Fitting a nanobody to an acidic helix on a RelE/ParE family toxin

A helical surface that mixes carboxylates with hydrophobic side chains poses two demands at once. A binder must cover the nonpolar patches while leaving the charged groups either paired or in water. Here that surface belongs to a bacterial type II toxin-antitoxin system RelE/ParE family toxin, and the binder is a nanobody. All structures and effects described come from computer modelling, and none has been confirmed by experiment.

Target sequence: MSLPVRTTRESDEQIRQIDDWWRTNRPTAPDLFLHELTTAFEIIGDAPYIGRAYRRSPIPATRRFLLAACRYHVYYVPQTSDVIVLAVWHARRGAGPPLRVS

Starting nanobody: QVQLVESGGGLVQAGGSLRLSCAASGSISSINRMGWYRQAPGKERELVAAISIGLGVAYYADSVKGRFTISRDNAKNTVYLQMNSLKPEDTAVYYCAAKLYGESGKYWGQGTQVTVSS

Predicted complex (target, then binder):
């Protein structure tokens, strides 16, 4: 059974900004980010614990899923009836996205 | 419209290997990704492995990582699931699935039985 995947105001804005960037700056592959993101949301809904635990988060049970082609991470929390996407952030060492409970 | 035909299932002893194949036909240019799901008796169908057609990125359930490998032959529009180190808990009907661009649902094959005896 697949869980619905929801975004926050913050993650939705991040997604829009990244998608705009890809469409503008990668004209030979303008849909790459959104395509890989959409695939990732479907996979996460089918298998909510597929991402790796992300212990730096102030939000318990945060997981991180790599978008290997475009090199972003999806940060999310599986819940009883859905999955909440907290952030979409470029993969890099050290600091991650500014995650908050509210 | 897409048709999916699985093959390669069967009976195998624990520790053994099987290779499943799924051949796609029809409107195959619209396929976004293909994958394998399995359903054991009395359980829900679960994702095993998937591969993005355009990017070739593979995804695996934790229960099969390191044992199963999904791959694709672009020329034949076929995906494979190489299953190594099989366990009795891998016993299930395995279904090939395809997700098309712009569609919300998946297309499914008829399934192929995999039985792992102890």
């Amino acid at each position: 059974m697949s869980l619905p995947v929801r975004t926050t105001r913050e993650s939705d804005e991040q997604i829009r900004q990244i998608d705009d960037w890809w469409r503008t700056n990668r004209p030979t592959a303008p849909d790459l980010f959104l395509h890989e993101l959409t695939t990732a949301f479907e996979i996460i809904g089918d298998a909510p614990y597929i991402g790796r635990a992300y212990r730096r988060s102030p939000i318990p049970a945060t997981r991180r899923f790599l978008l290997a082609a475009c090199r972003y991470h999806v940060y999310y929390v599986p819940q009883t009836s859905d999955v909440i996407v907290l952030a979409v952030w470029h993969a890099r060492r050290g600091a991650g996205p500014p995650l908050r409970v509210s | 419209q897409v048709q999916l035909v699985e093959s390669g299932g069967g009976l195998v002893q624990a520790g053994g290997s099987l290779r499943l194949s799924c051949a796609a036909s029809g409107s195959i240019s619209s396929i976004n990704r293909m994958g394998w799901y399995r359903q054991a008796p009395g359980k829900e169908r679960e994702l095993v492995a998937a591969i993005s057609i355009g990017l070739g990125v593979a995804y695996y359930a934790d229960s099969v990582k390191g044992r199963f490998t999904i791959s694709r032959d672009n020329a034949k529009n076929t995906v494979y699931l190489q299953m190594n180190s099989l366990k009795p808990e891998d016993t299930a009907v395995y279904y090939c699935a395809a997700k098309l661009y712009g569609e919300s649902g998946k297309y499914w094959g008829q399934g192929t039985q995999v039985t792992v005896s102890s």

Numbering runs sequentially along each chain, not by an antibody scheme. The site centers on the target's helical stretch from Leu32 to Asp46, with Phe65 on a strand nearby. Every mutation is made in the nanobody and judged against the current lead, which at first is the starting design.

The first trial is S52D in CDR2, where Ser52 has no steady contact with the toxin. The mutant is predicted to bind more tightly and becomes the current lead. Asp52 hydrogen-bonds to the target's His35 and Thr39 and packs against the histidine. Its carboxylate probably reaches polar partners that the shorter serine cannot, so even an acidic target can have a place for an acid.

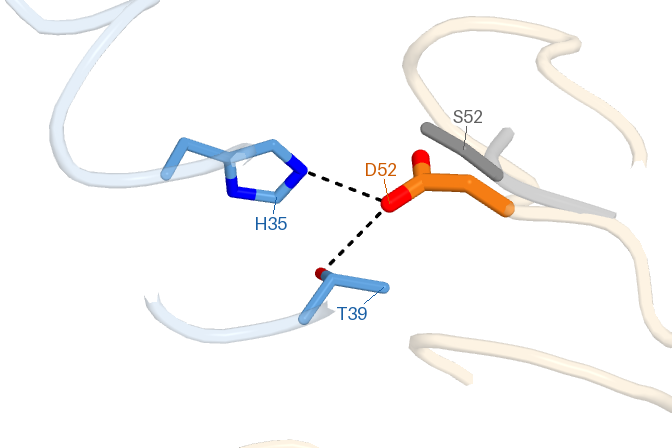
Close-up of S52D beside target His35 and Thr39, with the old side chain in gray, the new one in orange and the target's residues in blue. Here and below, any dashes link polar atoms that lie close in one sampled model; the text goes by what most predictions agree on, which may be fewer bonds.

Y59M replaces a CDR2 tyrosine that rests on the target's Thr39, Ile43 and Phe65. Predicted affinity decreases sharply, and Tyr59 stays. The model finds no reliable binding arrangement, so there are no new contacts to read. A flexible methionine may be a poor substitute for a broad, rigid ring on this largely nonpolar patch.

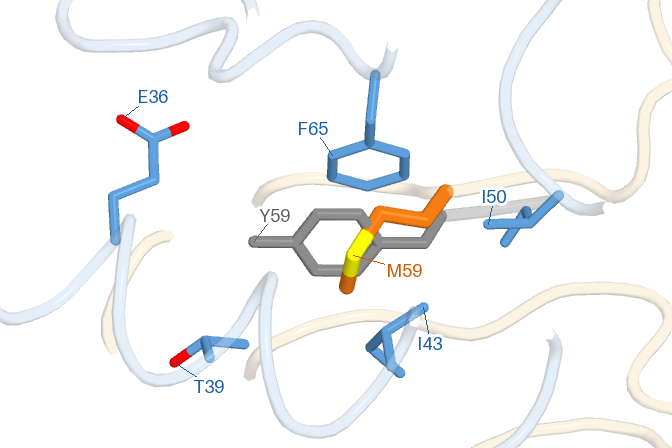
Close-up of Y59M with target Glu36, Thr39, Ile43, Ile50 and Phe65.

G54R puts a long cationic side chain at a CDR2 position with no lasting target contact. Predicted affinity increases greatly, and the mutation joins Asp52 in the current lead. Arg54 forms a salt bridge with the target's Asp31 and lies against His35, which the nanobody's Tyr101 now touches too. The gain plausibly comes from pairing a free carboxylate while enclosing the histidine more fully.

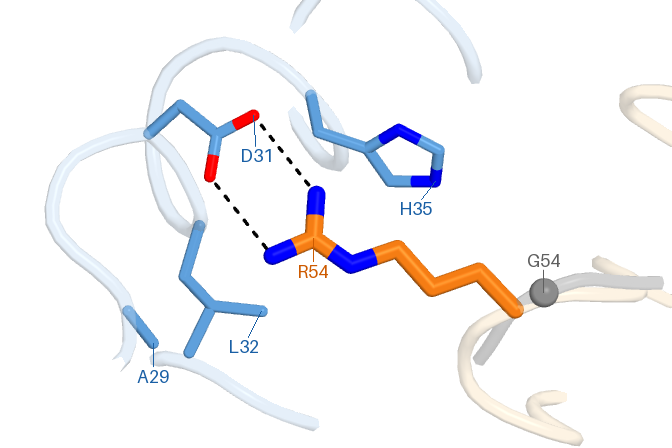
Close-up of G54R with target Ala29, Asp31, Leu32 and His35.

In CDR3, G102N changes another glycine that has no steady partner on the toxin. Predicted affinity is essentially unchanged, so the current lead stands. Asn102 finds no partner either, probably because the target is out of reach.

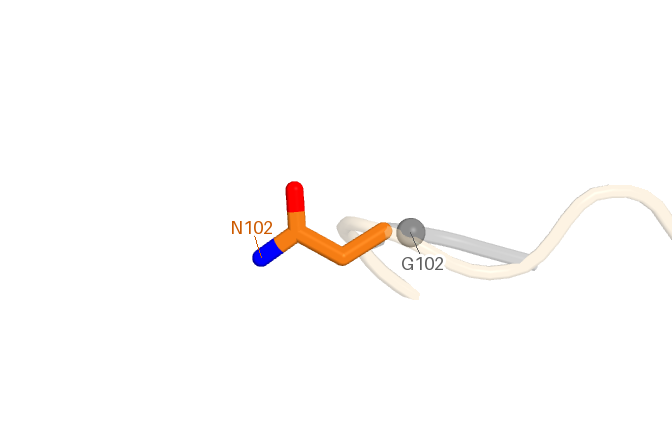
Close-up of G102N, with no target residue near enough to be drawn.

V57T alters a CDR2 valine that only grazes the target's Glu36, Ala68 and Ala69. The swap is predicted to be tolerated, without benefit, and is not kept. Threonine, similar in shape but more polar, holds no steady contact, suggesting that those glancing touches matter little.

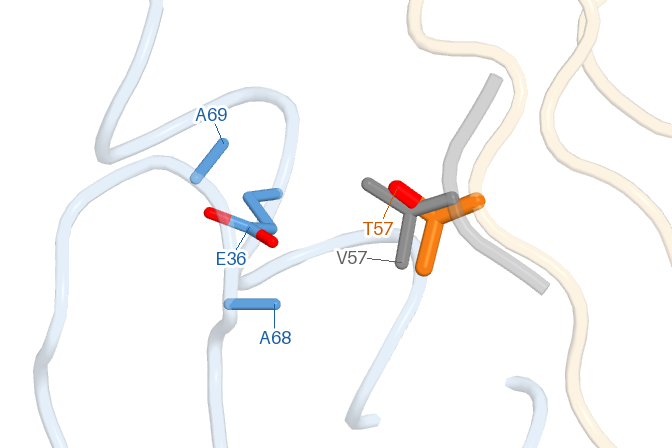
Close-up of V57T with target Glu36, Ala68 and Ala69.

Next comes R33I in CDR1. In the current lead, Arg33 packs against the target's Glu42 and Ile43 and forms salt bridges with Glu42 and Asp46. The mutation is predicted to be advantageous and is carried forward. Ile33 sits on Thr39 and Glu42, and the nanobody's Asp52 gains packing on Thr39, although its Leu47 loses touch with Ile43. A compact hydrophobic side chain may fit the helix better, and with the nanobody's Lys99 and Lys106 already serving those acids, the arginine's charge may have been dispensable.

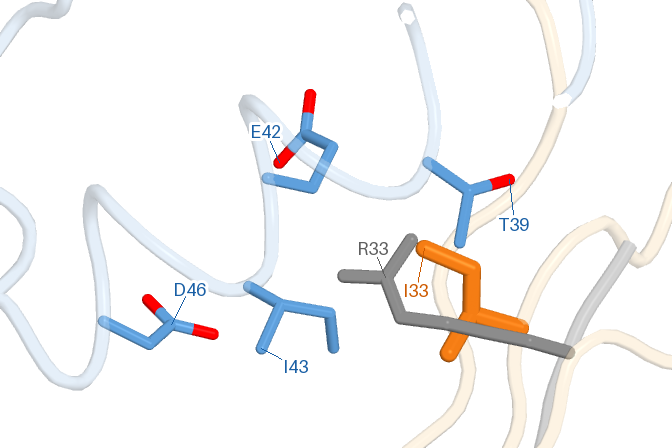
Close-up of R33I with target Thr39, Glu42, Ile43 and Asp46.

R54N replaces the arginine that pairs with the target's Asp31 and leans on His35. This variant is predicted to bind more weakly, so Arg54 remains. Asn54 merely brushes His35 and the salt bridge is gone, a loss that a new contact between the nanobody's Arg45 and the target's Met1 does not offset. As the comparison with glycine also suggests, this position seems to need length and positive charge.

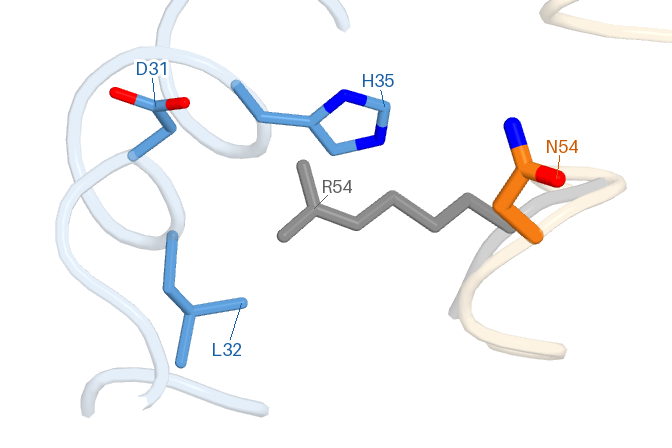
Close-up of R54N with target Asp31, Leu32 and His35.

Y59L tries a branched aliphatic side chain in place of the ring covering the target's Thr39, Ile43 and Phe65. By the model, the mutant is less likely to bind, and it is dropped. Leu59 keeps Ile43 and Phe65 but loses Thr39. Since methionine also falls short, hydrophobicity alone appears insufficient, and tyrosine's breadth probably matters.

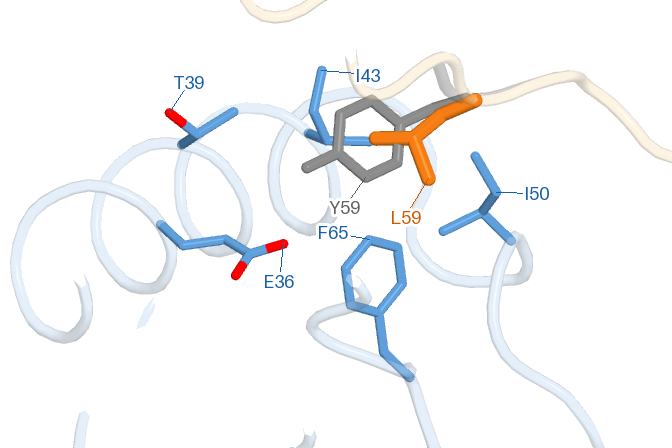
Close-up of Y59L with target Glu36, Thr39, Ile43, Ile50 and Phe65.

K106S removes the CDR3 lysine that forms a salt bridge with the target's Asp46. Predicted affinity holds about level, and the current lead keeps its lysine. Ser106 makes no steady contact, but the nanobody's Lys99 now pairs with Asp46, which likely makes up for the loss.

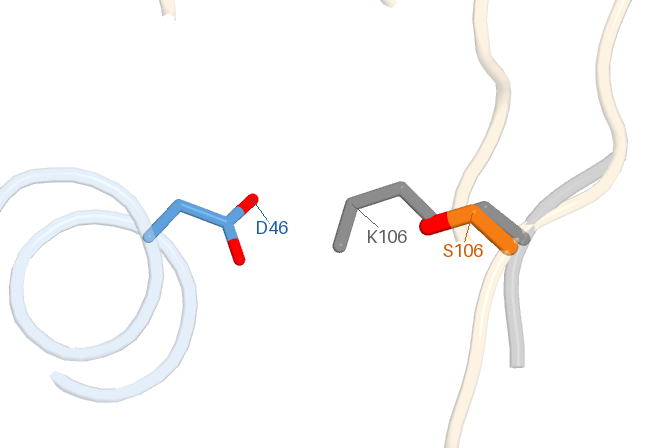
Close-up of K106S with target Asp46.

L55N changes a CDR2 leucine that lies across the target's Leu32, His35 and Glu36. Predicted affinity decreases, and the leucine is retained. Asn55 loses Leu32 and only skims the other residues. Although close to leucine in size, its polar amide is probably ill suited to the nonpolar surfaces of these side chains.

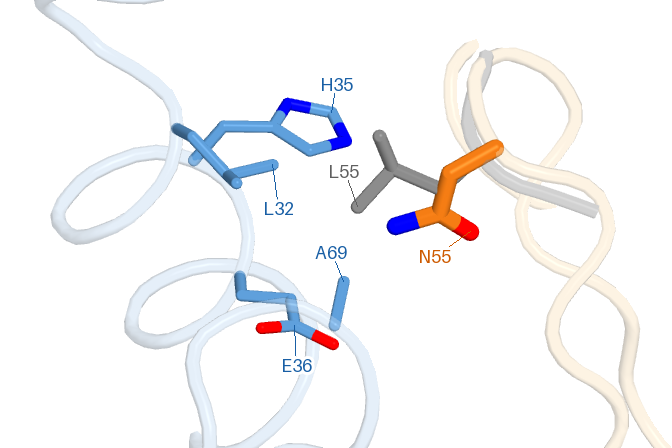
Close-up of L55N with target Leu32, His35, Glu36 and Ala69.

K99S shortens the CDR3 lysine that both packs against the target's Glu42 and pairs with its charge. The model predicts about the same affinity, leaving the current lead in place. Ser99 hydrogen-bonds to Glu42, while the nanobody's Lys106 takes over the salt bridge. The two lysines appear able to cover for each other.

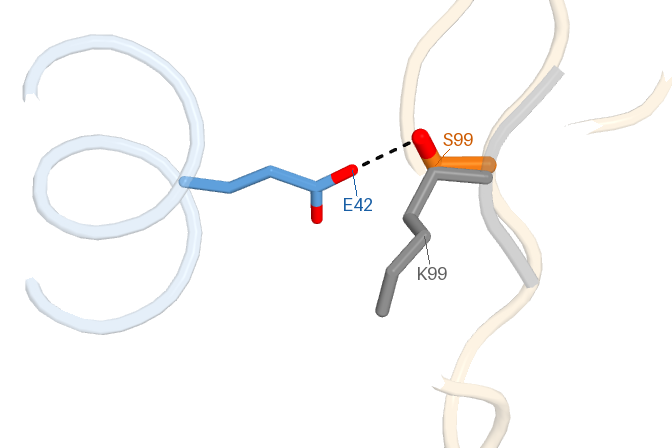
Close-up of K99S with target Glu42.

K99Y exchanges that same lysine, the partner of the target's Glu42, for an aromatic residue. The mutation is predicted to be severely damaging and is discarded. Tyr99 packs on Glu42 and Asp46 and hydrogen-bonds to Asp46, contacts that do not by themselves explain the drop. Because serine is tolerated, losing this lysine's charge is unlikely to be the whole cause. The bulky ring may shield the acids from water without neutralizing them.

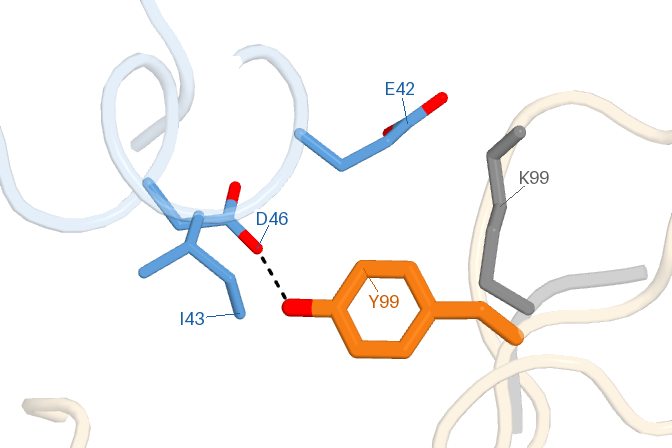
Close-up of K99Y with target Glu42, Ile43 and Asp46.

Y101H puts a smaller ring in place of the CDR3 tyrosine that touches the target's His35. Predicted affinity hardly moves, and the mutation is not adopted. His101 has no steady target contact, which implies that the tyrosine's packing contributes little.

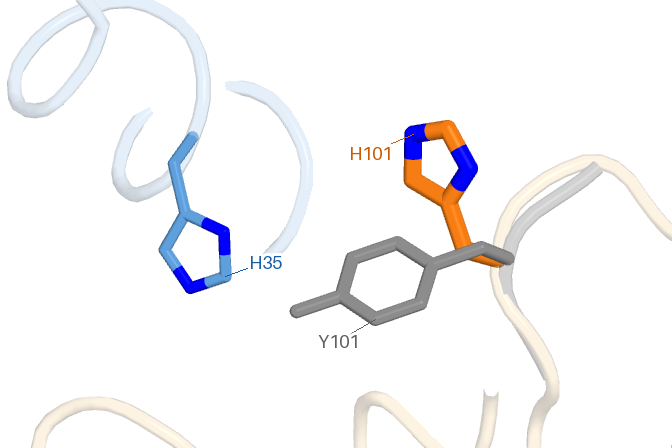
Close-up of Y101H with target His35.

D52H replaces the aspartate that packs against and hydrogen-bonds to the target's His35 and Thr39. The model rates this variant far less likely to bind, so Asp52 stays. No trustworthy pose emerges to show why. Histidine is bulkier and lacks the negative charge, and it may neither fit the space nor reproduce the carboxylate's hydrogen bonds.

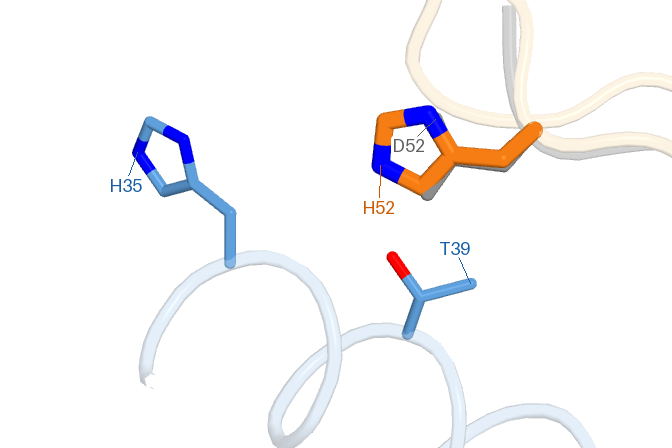
Close-up of D52H with target His35 and Thr39.

L55Q offers a longer amide where leucine contacts the target's Leu32, His35 and Glu36. The mutant is predicted to bind more weakly and is set aside. Gln55 reaches Leu32 but gives up His35 and Glu36. Both amides fare worse than leucine, pointing to a preference for nonpolar packing here.

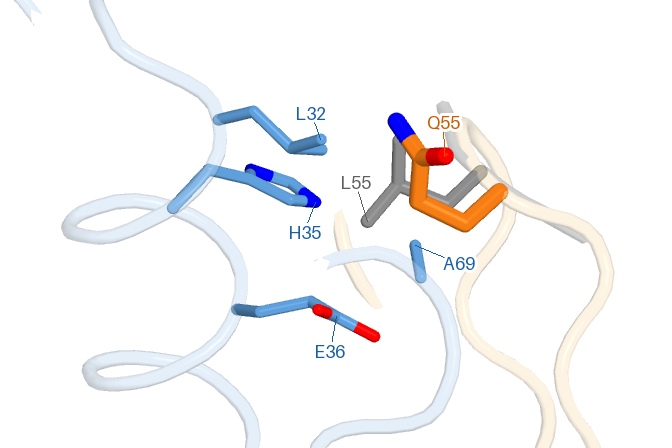
Close-up of L55Q with target Leu32, His35, Glu36 and Ala69.

I28V trims a CDR1 isoleucine that has no steady contact with the toxin. Its predicted effect is neutral, and the current lead is unchanged. Val28 also stays off the target, so the missing methyl group probably has little bearing on the interface.

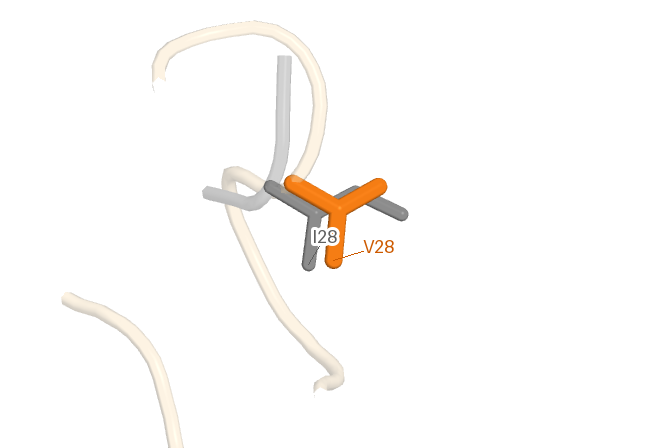
Close-up of I28V, with no target residue near enough to be drawn.

The best design overall carries S52D, G54R and R33I. It is predicted to bind much more tightly than the starting nanobody, and the model is confident in its interface.

Final nanobody: QVQLVESGGGLVQAGGSLRLSCAASGSISSINIMGWYRQAPGKERELVAAIDIRLGVAYYADSVKGRFTISRDNAKNTVYLQMNSLKPEDTAVYYCAAKLYGESGKYWGQGTQVTVSS

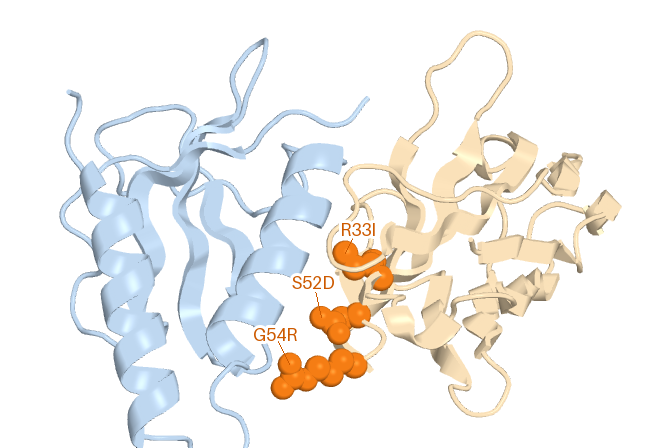
The whole final complex, with the target in pale blue, the nanobody in pale orange and the side chains that differ from the start as orange spheres.

For this target, the predictions favor an interface carried largely by CDR2. They call for a small carboxylate at nanobody position 52 to hydrogen-bond with the target's His35 and Thr39, and a long cation at 54 to reach Asp31. They also favor leucine at 55 against Leu32, His35 and Glu36, and tyrosine at 59 over Thr39, Ile43 and Phe65. In CDR1, a compact hydrophobic residue at 33, resting on Thr39 and Glu42, is preferred to arginine.

The target's Glu42 and Asp46 are met by the nanobody's Lys99 and Lys106, with framework Tyr37 hydrogen-bonding to Asp46. Either lysine can become serine at little predicted cost, though removing both is untested. Nanobody positions 28, 57, 101 and 102 are indifferent to the substitutions tried. The predictions argue against histidine at 52, a short neutral residue at 54, amides at 55, aliphatic replacements at 59 and a bulky ring at 99.